# Side-chain changes in a minibinder for a Bacteroidota methylesterase

The target was a protein-glutamate methylesterase from Bacteroidota, possibly a single domain of it.

Target sequence: MKSLPTLLVIGGSAGSLEVLMQLLPELKMDWPLAMIIVLHRKADSETLLSDLLSTKTCLCVKEAEEKDILLAGCIYVAPADYHLLIEPDGSLTLDASEKVHYSRPSIDVTFISAAEACGDRLYCLLLSGANMDGAEGLQIVHELGGFTAVQDPETAEASFMPKCAISTAKVDKVLNIREMIDFVRDLKE

Starting binder sequence: MSEEERFRRPIREPLDAIIDAIYRALYRALDRYFASHGGEFSPQEQRKAFLFLFMIYHALRRAVRKI

The predicted pose of the binder on its target:
Amino acid sequence: MKSLPTLLVIGGSAGSLEVLMQLLPELKMDWPLAMIIVLHRKADSETLLSDLLSTKTCLCVKEAEEKDILLAGCIYVAPADYHLLIEPDGSLTLDASEKVHYSRPSIDVTFISAAEACGDRLYCLLLSGANMDGAEGLQIVHELGGFTAVQDPETAEASFMPKCAISTAKVDKVLNIREMIDFVRDLKE
Amino acid sequence: MSEEERFRRPIREPLDAIIDAIYRALYRALDRYFASHGGEFSPQEQRKAFLFLFMIYHALRRAVRKI
């Protein structure tokens, strides 16, 4: 079995889509990691998040499906109303069980699952948002050797999520928008 | 399907169903506990408890997959 690709997991809620719309155009076709995106969005959107994001990047973007395998150069978007989990073999699992404190998908769940699967070959980035999801997961990512980054709260439309993460977890980098783009673009396999 | 997968499949399915049932029951009990003890636990404390329960559930589901 091939080793897992290095993984970037990005989580966010209110205001985070606007950040992704700035970040994704900056990634080139040879960008060497796999990416997972977990956003809280209202269920009544008529446009799939994956379709919207695919218009902004040359990378492959799809909504994650049960048994998908993580591939470098591909972006997987967590579907609404499922928890997205990463298995040790790099496959994805969708779980429709209970919400984690009113969230499904939960950023915490995906961060923790990624940390358990990837260890130190993991980058997690938490963006703008209005609740505490992601903060506990970032602490576990740090404990298991992964890299933790948070959007600078002063640049966030909704600062509570990044502030909560900074107060709860060991955060390796706090990044404004330009720094975040540079950081993600320059990640190496 | 491999012969090993066929052998293990009848055992995995009931274990998954039991784990799901136990998780749902514990989740609802925890939810009711916090509702009846309103104000005694911060939102962060409550979230930690639900996240802990989920981590146990996930670990059990993963263990069943290895059978």

All structures and outcomes here came from computer predictions, and none was measured in an experiment.

## Contacts around the target's Glu98 and His101

The first mutant changed binder Tyr23 to Thr and Phe50 to Lys, and ranked lower than its parent, the starting design. Tyr23, on helix 1, had rested against target Glu98, and Phe50, on helix 2, against target His101. Losing both rings may have reduced packing on this target loop, but the mutant's placement was too uncertain to reveal new contacts.

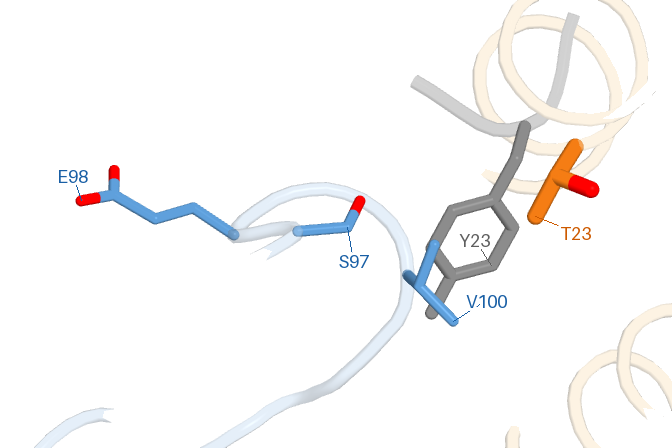
Binder Tyr23 to Thr, with the old side chain gray, the new one orange, and target Ser97, Glu98 and Val100 blue. Throughout, dashed lines are the polar contacts of just the one model drawn; some don't hold up in repeat predictions, and the text doesn't count them.

Changing binder Tyr23 to Arg, Arg47 to Tyr and Leu51 to Glu made predicted binding far weaker. On helix 2, Arg47 had formed salt bridges with target Asp108 and Asp133, while Leu51 lay against target Val100, Asp108 and Ile112. No reliable complex emerged, but removing those bridges and putting a carboxylate near Asp108 plausibly made a poor match for this acidic patch.

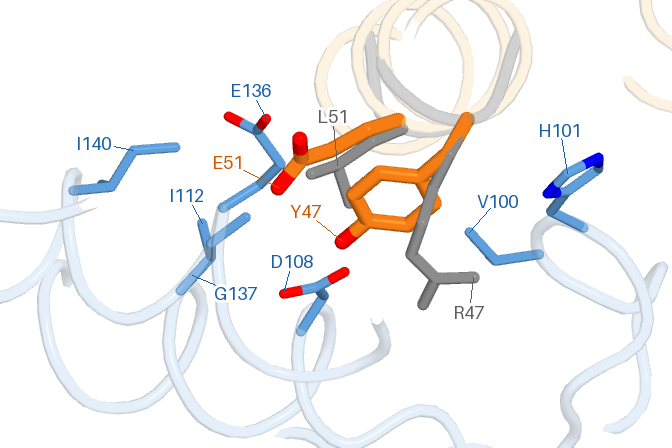
Binder Arg47 to Tyr and Leu51 to Glu, overlaid on the parent's pose, with target Val100, Asp108 and Ile112.

## Along helix 2 and its flanks

With Pro43 to Arg, Gln44 to Ser and Lys48 to Arg, the binder was less likely to bind, by the model. Pro43 had only grazed target His101 and Met132, Gln44 had hydrogen-bonded to target Thr168, and Lys48 had leaned on target Glu136. Serine may have been too short to reach Thr168, though the new arrangement remained unresolved.

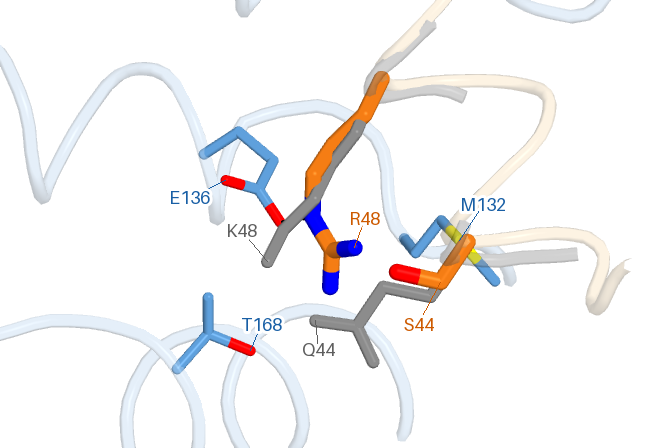
Binder Gln44 to Ser and Lys48 to Arg, with target Met132, Glu136 and Thr168.

Binder Arg47 to Phe with Phe50 to Met was predicted to be damaging. Besides its salt bridges, Arg47 had donated hydrogen bonds to the target's Ser106 and Val100 backbone. A phenyl ring can supply neither kind of interaction, and methionine lacks the flat face that had met target His101. Either loss could have mattered, and the mutant could not be placed reliably.

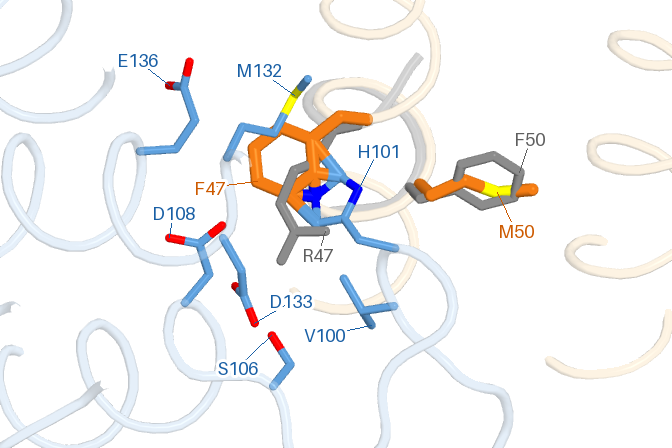
Binder Arg47 to Phe and Phe50 to Met, with target His101, Ser106, Asp108 and Asp133.

Predicted binding was weaker after changing binder Gln44 to His and Arg62 to Met. Arg62, toward the far end of helix 2, had paired with target Glu87 and touched Pro88 beside it. Neutral methionine cannot keep a salt bridge, and histidine may have missed target Thr168, although the new contacts were unknown.

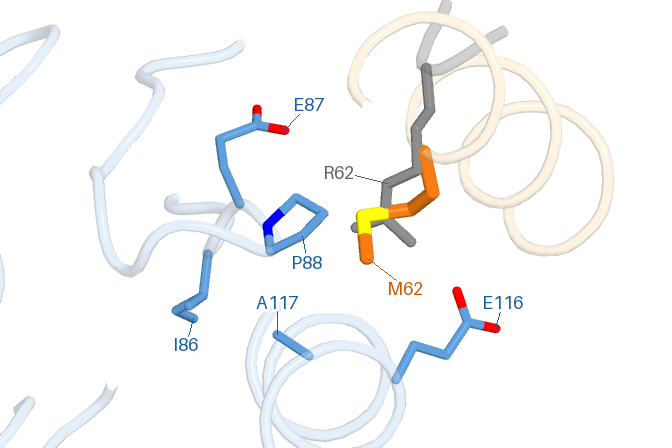
Binder Arg62 to Met, with target Glu87, Pro88 and Glu116.

A mutant combining binder Tyr27 to His, Gln44 to Leu and Phe54 to Leu ranked far lower. Phe54, midway along helix 2, had nestled among target His83, Leu85, Val100 and Val109. Tyr27, on helix 1, had touched target Glu98 and hydrogen-bonded to the adjacent Lys99 backbone. With no trustworthy structure, the cause stayed open: the smaller residues may have left gaps, and Leu44 could not hydrogen-bond through its side chain.

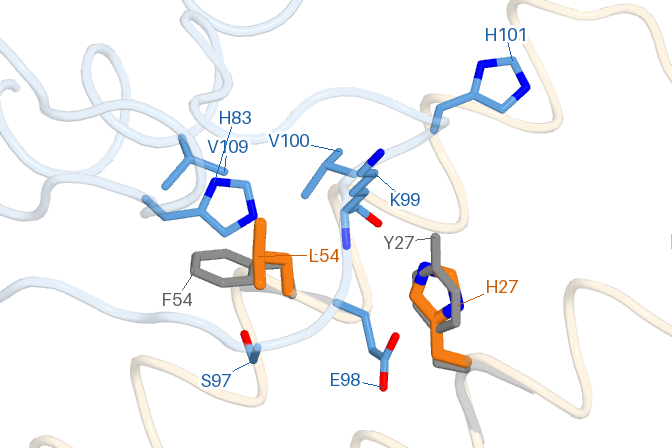
Binder Phe54 to Leu and Tyr27 to His, overlaid on the parent's pose, with target His83, Glu98, Lys99 and Val109.

## The hydrophobic middle of the interface

Changing binder Gln46 to Ala and Met55 to Val was predicted to be harmful. Both lay on helix 2, where Gln46 had scarcely reached target His101 and Met55 had packed against target Ile112. Short, branched valine may have fallen short of Ile112, and it also suits helices less well. The model gave no dependable geometry to check this.

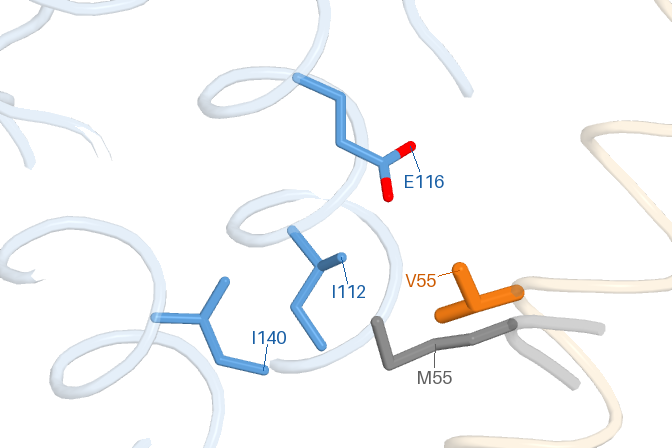
Binder Met55 to Val, with target Ile112, Glu116 and Ile140.

Binder Arg24 to Ser with Met55 to Leu also ranked lower, and its position on the target was uncertain. Arg24, on helix 1, had merely brushed target Glu98. Leucine is hydrophobic and favors helices, so methionine's reach and flexibility may have been what suited target Ile112. Neither replacement of Met55 was tested alone, however.

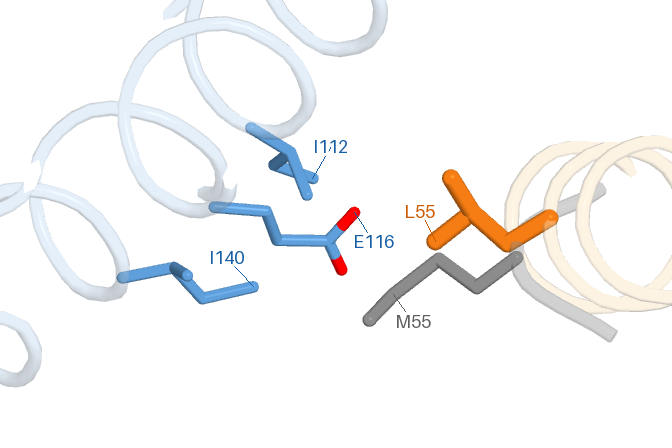
Binder Met55 to Leu, with target Ile112, Glu116 and Ile140.

When binder Arg24 to Ser came with Pro43 to Met and Phe54 to Met, predicted binding was far weaker. Of the three original residues, only Phe54 had made substantial contact. No convincing complex was obtained, but the large drops with both leucine and methionine suggested that the patch around target Leu85 and Val109 preferred a broad, rigid ring.

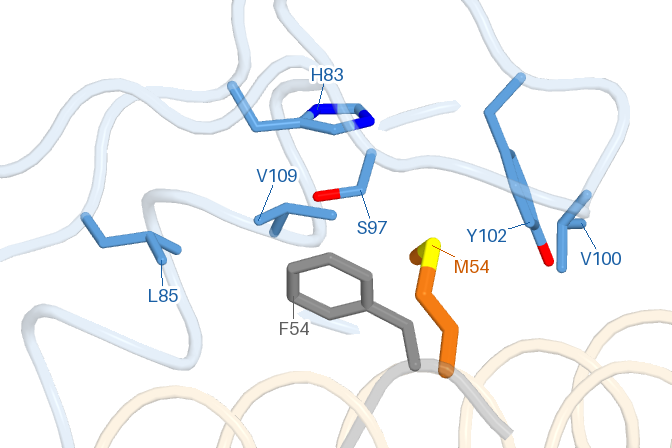
Binder Phe54 to Met, with target His83, Leu85, Val100 and Val109.

## The target's His101 loop and nearby Asp108

The mutant carrying binder Phe50 to Tyr and Arg61 to Gln was less likely to bind, by the model. Arg61, late in helix 2, had hardly touched target Asp95, and tyrosine only added a hydroxyl to the ring facing target His101. The old contacts did not explain the result, and new ones could not be assigned.

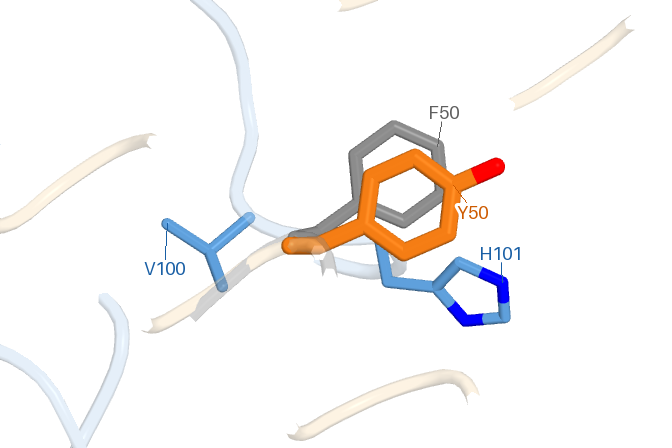
Binder Phe50 to Tyr, with target Val100 and His101.

Binder Tyr23 to Lys together with Gln46 to Leu was predicted to be severely damaging. Lysine might seem a natural partner for target Glu98, but the model established no settled arrangement that paired them. An exposed charge pair may have been worth less than the ring's packing, although the loss of polar Gln46 could also have contributed.

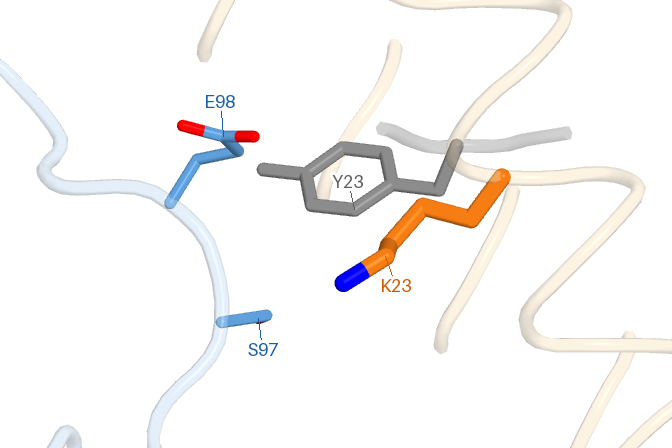
Binder Tyr23 to Lys, with target Ser97 and Glu98.

Changing binder Tyr23 to His and Arg47 to His made predicted binding stronger, and this mutant became the parent. His23 kept a ring against target Glu98. His47 gave up arginine's salt bridges and hydrogen bonds but still packed against target His101, Met132 and Asp133. It now hydrogen-bonded to target Asp108 and His101, reaching the latter through its backbone too. A compact polar ring may have fitted here where phenylalanine and tyrosine did not, though the two changes shared the credit.

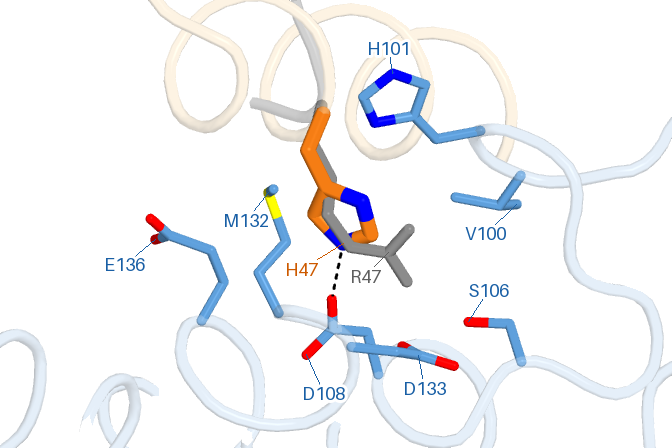
Binder Arg47 to His, with target His101, Asp108, Met132 and Asp133.

Binder Arg24 to His, Gln46 to Thr and Leu51 to Lys together ranked far lower than this new parent. There, Arg24 had rested on target Glu98, and Leu51 among target Val100, Asp108, Ile112 and Glu136. The mutant's contacts were unresolved. Both charges at position 51 had now accompanied large drops, suggesting that the site needed nonpolar packing despite its acidic neighbors.

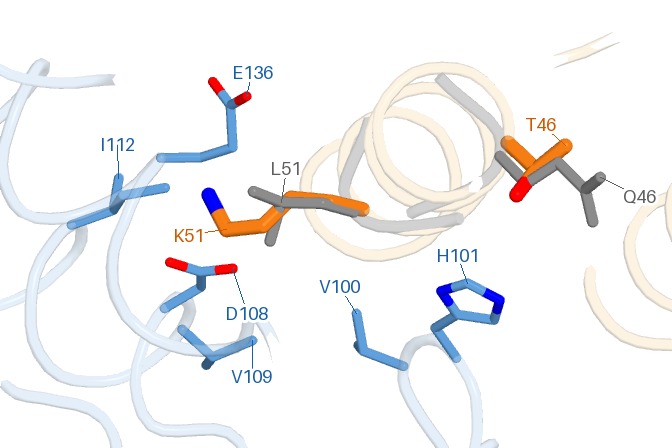
Binder Leu51 to Lys and Gln46 to Thr, overlaid on the parent's pose, with target His101, Asp108 and Ile112.

With His23 to Leu, Gln44 to Glu and Phe50 to Tyr, the binder was far less likely to bind, by the model. In the parent these positions had touched target Glu98, Met132 and His101, respectively. The lost ring, a negative charge near an acidic surface, or the added hydroxyl could each have hurt, and the predicted complex was too doubtful to distinguish them.

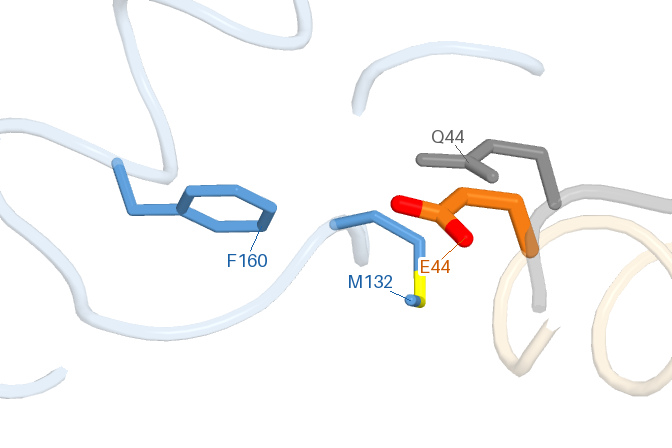
Binder Gln44 to Glu, with target Met132 and Phe160.

## The edges of the helix 2 interface

Binder Lys48 to Arg with His58 to Tyr was predicted to be advantageous, and both changes were carried forward. Arg48 kept lysine's packing on target Glu136 and added a salt bridge to it. Tyr58 stayed against target Leu85 and gained a hydrogen bond to target Glu87, probably through its longer reach. These gains apparently outweighed the lost bond between the binder's His47 backbone and target His101. Arg48 had earlier appeared in a lower-ranked mutant, showing why a combination's outcome cannot be assigned to each member.

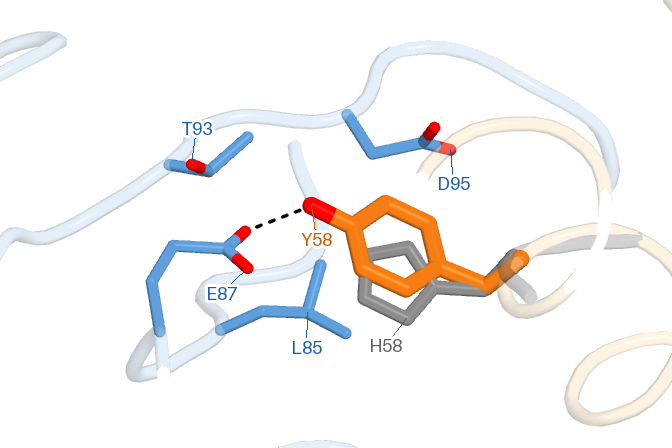
Binder His58 to Tyr, with target Leu85, Glu87 and Thr93.

Changing binder Pro43 to Glu, Gln44 to Arg and Arg61 to Lys gave a mutant that ranked higher, and all three were kept. Glu43 retained proline's contact with target Met132 and added hydrogen bonds to target His101 and Tyr102, which proline's ring could not offer. Gln44 had bonded to target Glu136 and Thr168, whereas Arg44 bonded to target Ser167 and Thr168. Neither residue at position 61 held a steady contact, but binder Arg62 gained a hydrogen bond to the target's Ile86 backbone. The richer polar network plausibly explained the gain, though no change was isolated.

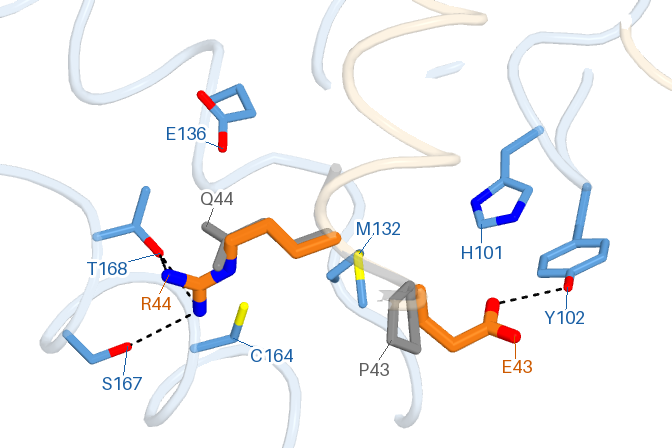
Binder Gln44 to Arg and Pro43 to Glu, with target His101, Tyr102, Ser167 and Thr168.

## The whole interface

That mutant was the best design overall and ranked far higher than the start.

Final binder sequence: MSEEERFRRPIREPLDAIIDAIHRALYRALDRYFASHGGEFSEREQHRAFLFLFMIYYALKRAVRKI

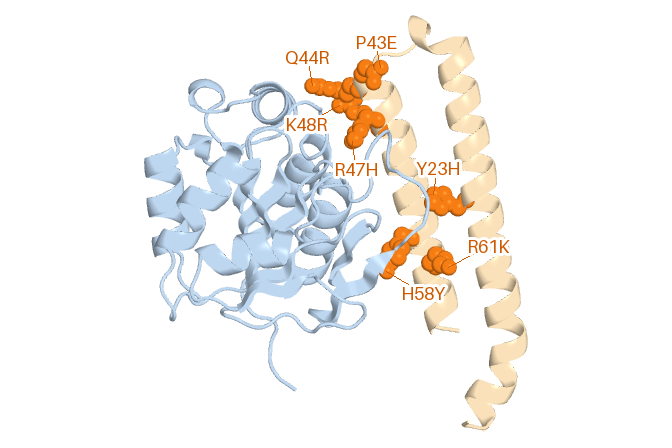
The final complex, with the target pale blue, the binder pale orange, and side chains that differ from the start as orange spheres.

The predictions favored a binder whose helix 2 presented a hydrophobic center: Phe50 against target Val100 and His101, Leu51 and Met55 against target Ile112, and Phe54 among target His83, Leu85 and Val109. On helix 1, they favored rings at positions 23 and 27, lying against target Glu98.

Around that center, they favored polar side chains able to reach specific partners. Binder Glu43 met target His101 and Tyr102, binder Arg44 met target Ser167 and Thr168, and binder His47 linked target His101 and Asp108. Binder Tyr57 and Tyr58 hydrogen-bonded to target Asp95 and Glu87, respectively, while the binder's arginines at 48, 62 and 65 paired with target glutamates.

The predictions disfavored mutants with a charge at binder position 51, no ring at 23 or 54, phenylalanine or tyrosine at 47, or any of the tested replacements for Phe50, Met55 and Arg62. Because every mutant combined changes, these preferences remained inferences about individual positions.